A nanobody against ribosomal protein L7ae

The starting design was a nanobody modelled against the 50S ribosomal protein L7ae from Oscillospiraceae, with its CDR3 loop lying along a target strand. All structures here were computed, and every effect on binding is a judgement from a predicted interface, not a measurement.

Target sequence: MKNSKRRWRKVNDRLLNFLGLCRRAGKMKIGCDTVIESVELKNAKLVLLANDISENTKKKVISAISGTTYEILDYSKDELSFALGKTCAVLSVEDEGFAKKLSELISNKGGTLND

Starting nanobody: QVQLVESGGGLVQAGGSLRLSCAASGRTSSLAAMGWFRQAQGKEREFVATIILGIGRTYYTNSVKGRFTISRDDATNTVYLQMNSLKPEDTAIYYCAAAPAFSITRRRSPELYDYWGQGTQVTVSS

Here is the predicted structure of the unmutated complex.
Amino acid sequence: MKNSKRRWRKVNDRLLNFLGLCRRAGKMKIGCDTVIESVELKNAKLVLLANDISENTKKKVISAISGTTYEILDYSKDELSFALGKTCAVLSVEDEGFAKKLSELISNKGGTLND
Amino acid sequence: QVQLVESGGGLVQAGGSLRLSCAASGRTSSLAAMGWFRQAQGKEREFVATIILGIGRTYYTNSVKGRFTISRDDATNTVYLQMNSLKPEDTAIYYCAAAPAFSITRRRSPELYDYWGQGTQVTVSS
């Protein structure tokens, strides 16, 4: 059974919509090894992980992205993949402007950054 | 791999100002963020401020917003905490901290930060 509520949420989600914009602008890399390379080349400004990434993959990524900020998003792999049109559990943002805006959207969505 | 050395602590009257400095040395290019925590006597270490070294964005705990400013001098690998309008409740040991990989939503957790300075005492008298 198709979950129309989750599909509607992805279409109207400001954070997912902005991720889509980032990808269409050519400022995103997708995939664990590709993201690690993005960081090693000093291109990555922000790394984003799905909330259902395996613990082993999470440890591999975080240990390999020294010098970079990251977030574990409140989206599953399926939700990210649907929004981006490509299988995605790990992505990097390679532009400062997009990275700053995404950080704001993540902060606002979480509600924890009013400290 | 990374050493952090704080300076600038001391005794100041309420309403006064201090500037803390944290000089980073070693593999500083591996750091994603630097920041400040503080620990008052009998309390747990608490987040004060952090700066993301790549994009320059800053975050503050609510009780210091508008009074404290974190900044960075890239040429000297030094991070500063300018503390204005100091209050007796700001009295604490202030620690510089650095994170090789940084998470905005986890910025308040001491466990995110691998490197720590020795601490510098700030005492605000009424």

Residues are numbered sequentially along each chain, without an antibody numbering scheme. In CDR3, P100, F102, I104 and T105 made backbone hydrogen bonds along the target's G67 to E71, while R107 and R108 formed salt bridges with its D115. CDR1 met the target's G67 and T68, and CDR2 its T69 and E104.

The CDR3 mutant T105→S was predicted to bind about as tightly as the parent sequence and was not kept. Serine preserved the hydrogen bonds to the target's E71 but lost threonine's packing there, suggesting that the methyl group mattered little.

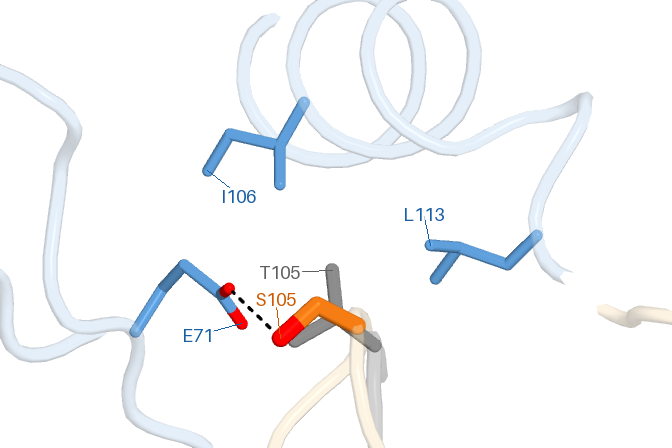
T105→S near the target's E71, with the old side chain gray, the new one orange and target residues blue. In every panel, a dashed line is a polar contact in that particular model; only those that persist from model to model count as bonds in the text.

In CDR1, S30→T also left predicted binding essentially unchanged and was set aside. Both residues bonded to the target's G67 backbone to backbone, which needs no particular side chain.

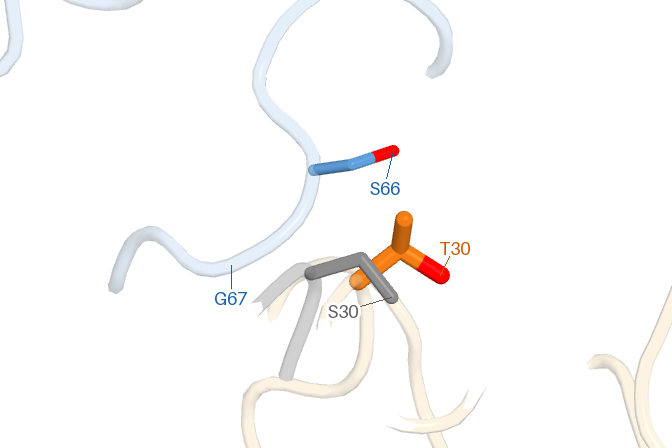
S30→T beside the target's S66 and G67.

With P100→R in CDR3, the nanobody was predicted to bind more tightly. Arginine retained the backbone bond to the target's G67 and added packing against S66. The longer side chain may have helped, as may the removal of proline's rigid ring. This mutant became the parent sequence.

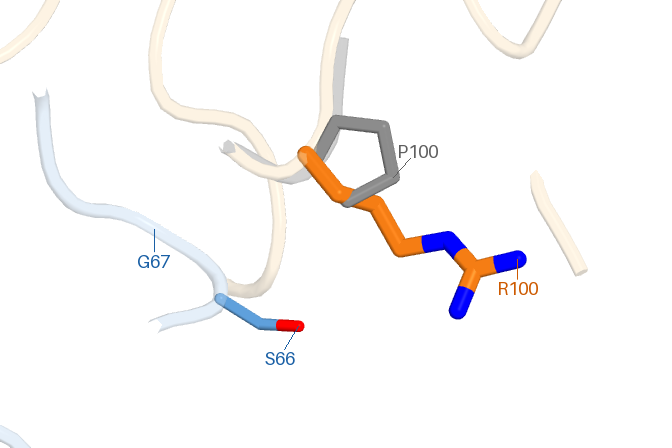
P100→R beside the target's S66 and G67.

Predicted binding was far weaker after R107→E in CDR3, which was dropped. Arginine only grazed the target's D115 in this parent's model, and glutamate found no lasting partner. So light a contact hardly explains the loss, but a negative charge near D115 was plausibly repelled.

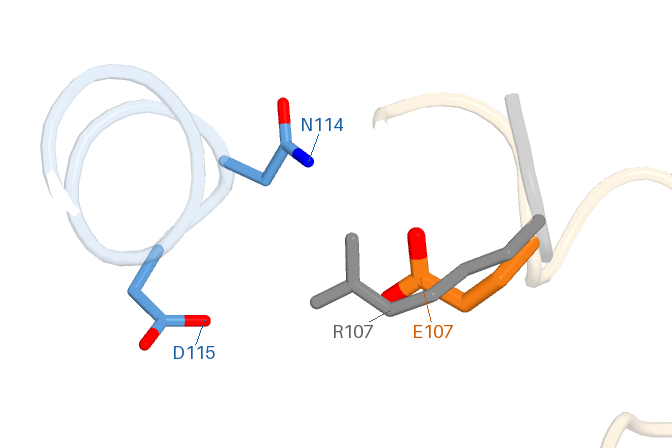
R107→E near the target's N114 and D115.

The CDR2 mutation R57→K gave a mutant predicted to bind more tightly, and it was carried forward. Lysine lost arginine's salt bridge to the target's E104 but packed against both E104 and K100, while the binder's Y59 gained contacts with the target's S103 and S107. A closer fit along this helix may have outweighed the ion pair.

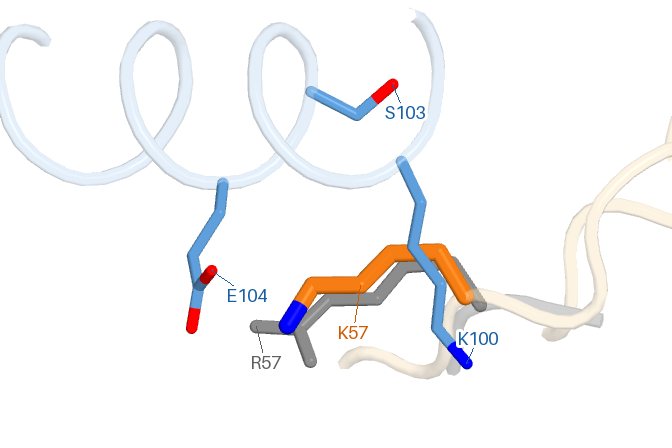
R57→K beside the target's K100, S103 and E104.

R100→K made no clear difference to predicted binding, so arginine stayed. Lysine held the backbone bond to the target's G67 without packing on S66. That packing was therefore probably not the main reason arginine had outdone proline.

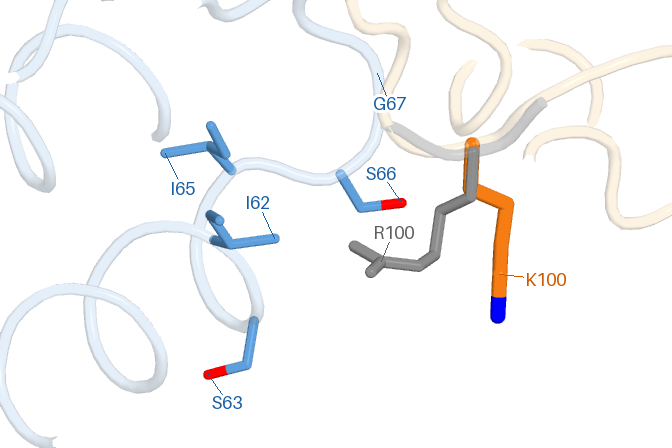
R100→K near the target's I65, S66 and G67.

The CDR3 mutant I104→L was predicted to bind much more weakly and was discarded. Isoleucine had nestled among the target's T69, S103, I106 and S107, whereas leucine kept only the backbone bond to E71. The two are equal in size but branch at different carbons, so this hollow appeared to select for shape.

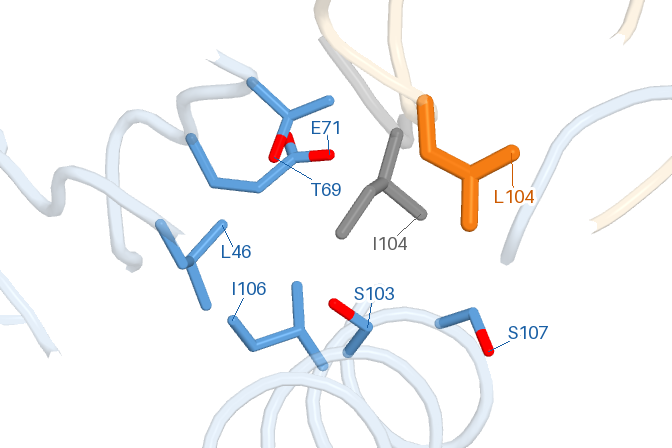
I104→L among the target's T69, E71, S103, I106 and S107.

For I55→V in CDR2, predicted binding was about level, and the parent sequence stood. Isoleucine had rested on the target's E96, A99 and K100; the shorter valine merely brushed E96. New hydrogen bonds elsewhere, including from the binder's R100 to the target's S63 and S66, may have compensated.

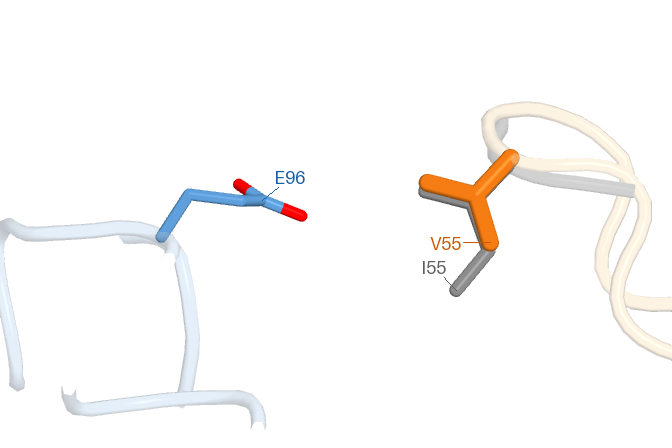
I55→V near the target's E96, with the old binder laid onto the new pose.

R107→K was predicted to bind more weakly and was not adopted. In this parent, arginine formed a salt bridge with the target's D115, but lysine made no stable contact. Taken with the glutamate mutant, this suggested that positive charge helped but that arginine's reach and broad guanidinium group also counted.

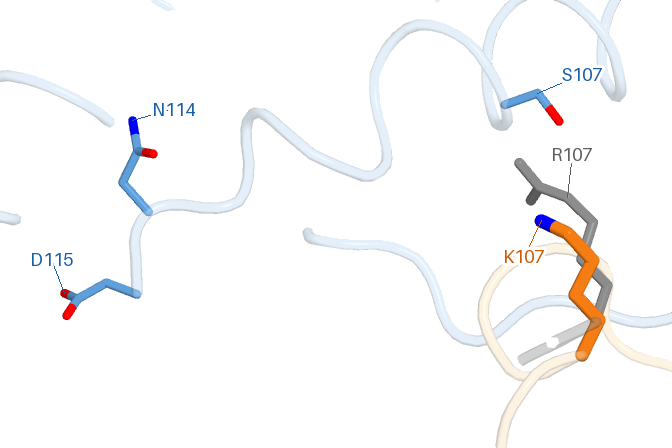
R107→K near the target's S107, N114 and D115.

The CDR3 mutation F102→Q led to far weaker predicted binding and was rejected. Phenylalanine had packed on the target's T69 while its backbone bonded to T68 and Y70. The mutant could not be placed reliably on the target, so its contacts are unknown, but the ring may have steadied the loop against the strand.

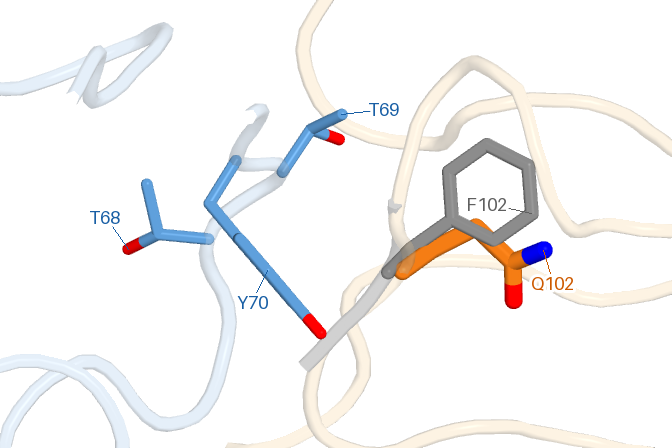
F102→Q with the target's T68, T69 and Y70.

A large fall in predicted binding followed I52→Y in CDR2, and isoleucine was retained. Both side chains packed on the target's T69, so that contact did not explain it. The binder's S30, A32 and I55 each lost a contact while CDR3 gained some, hinting that the bulky ring shifted how the loops sat.

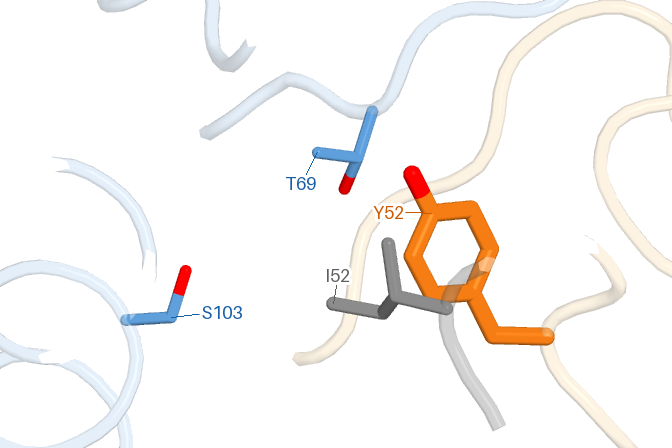
I52→Y beside the target's T69 and S103.

A101→V in CDR3 was predicted to bind more tightly. Alanine had touched only the target's Y70, while valine reached I65 as well, probably covering more of this nonpolar patch. The mutation joined the parent sequence.

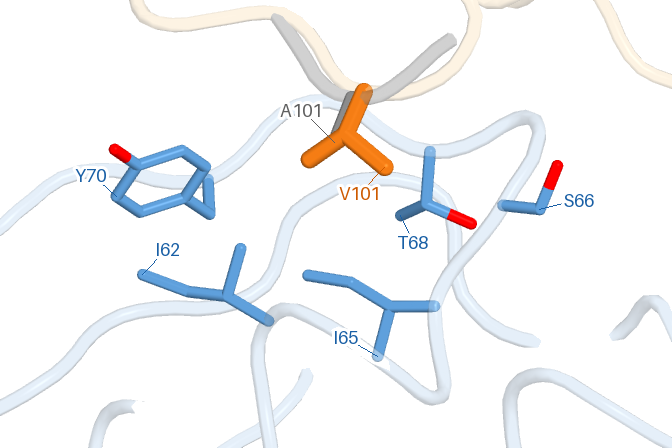
A101→V beside the target's I65 and Y70.

Predicted binding scarcely moved with S30→R, which was left out. Like serine and threonine, arginine bonded to the target's G67 through its backbone, and its long side chain added no contact.

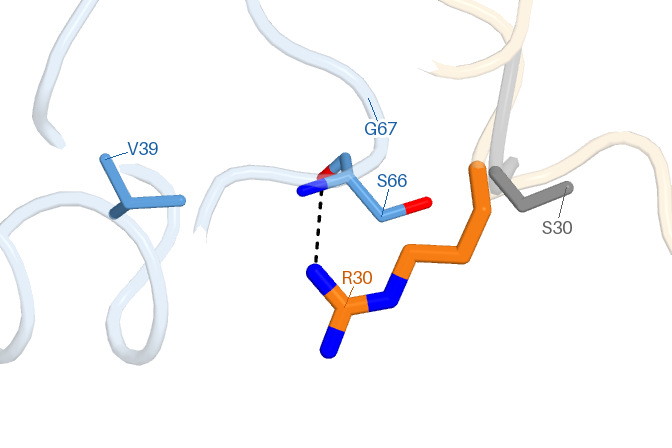
S30→R near the target's S66 and G67.

The mutant I104→V was predicted to bind far more weakly and was not retained. Like leucine, valine kept the backbone bond to the target's E71 but lost the packing on T69, S103, I106 and S107. Valine branches as isoleucine does but is a carbon shorter, so the hollow seemed to need both length and shape.

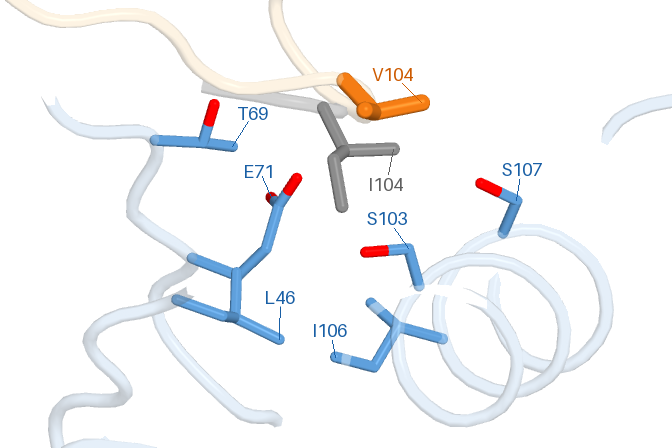
I104→V among the target's T69, E71, S103, I106 and S107.

With K57→Y, the nanobody was predicted to bind much as before, and lysine remained. Lysine packed only on the target's E104 in this parent, while tyrosine spread across K100, S103 and E104. Broader contact brought no clear gain, but a positive charge seemed dispensable here.

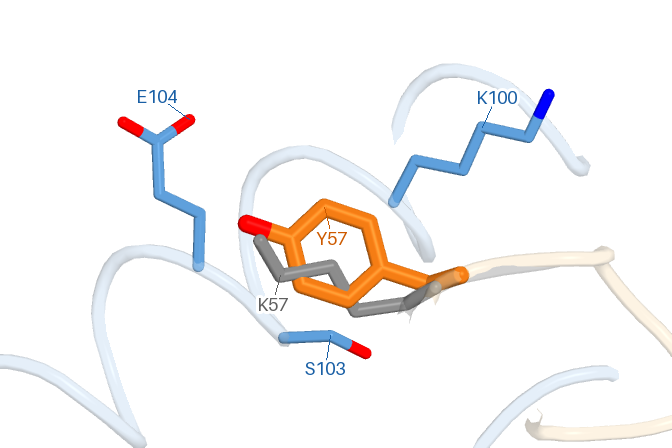
K57→Y beside the target's K100, S103 and E104.

The best design carried R57→K, P100→R and A101→V. It had a confidently modelled interface and was predicted to bind far more tightly than the starting nanobody.

Final nanobody: QVQLVESGGGLVQAGGSLRLSCAASGRTSSLAAMGWFRQAQGKEREFVATIILGIGKTYYTNSVKGRFTISRDDATNTVYLQMNSLKPEDTAIYYCAAARVFSITRRRSPELYDYWGQGTQVTVSS

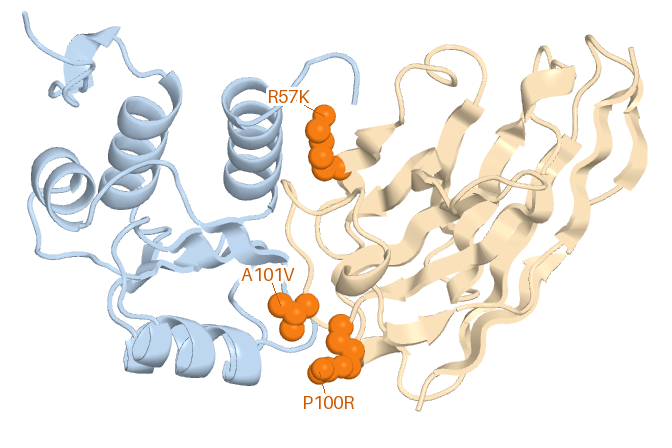
The final complex, with the target pale blue, the binder pale orange and side chains that differ from the start as orange spheres.

For this target, the predictions favor a CDR3 whose backbone pairs with the stretch from G67 to E71, supported by well-fitted nonpolar side chains. On the binder, these are phenylalanine at 102 against the target's T69, isoleucine at 104 between strand and helix, and valine at 101 over the target's I65 and Y70. They also favor arginine at binder position 107 near the target's D115, arginine or lysine over proline at 100, and lysine or tyrosine over arginine at 57. Binder positions 30, 55 and 105 tolerated the changes tried. The predictions argue against glutamine at 102, a ring as bulky as tyrosine at 52, lysine or especially glutamate at 107, and even the seemingly conservative leucine or valine at 104.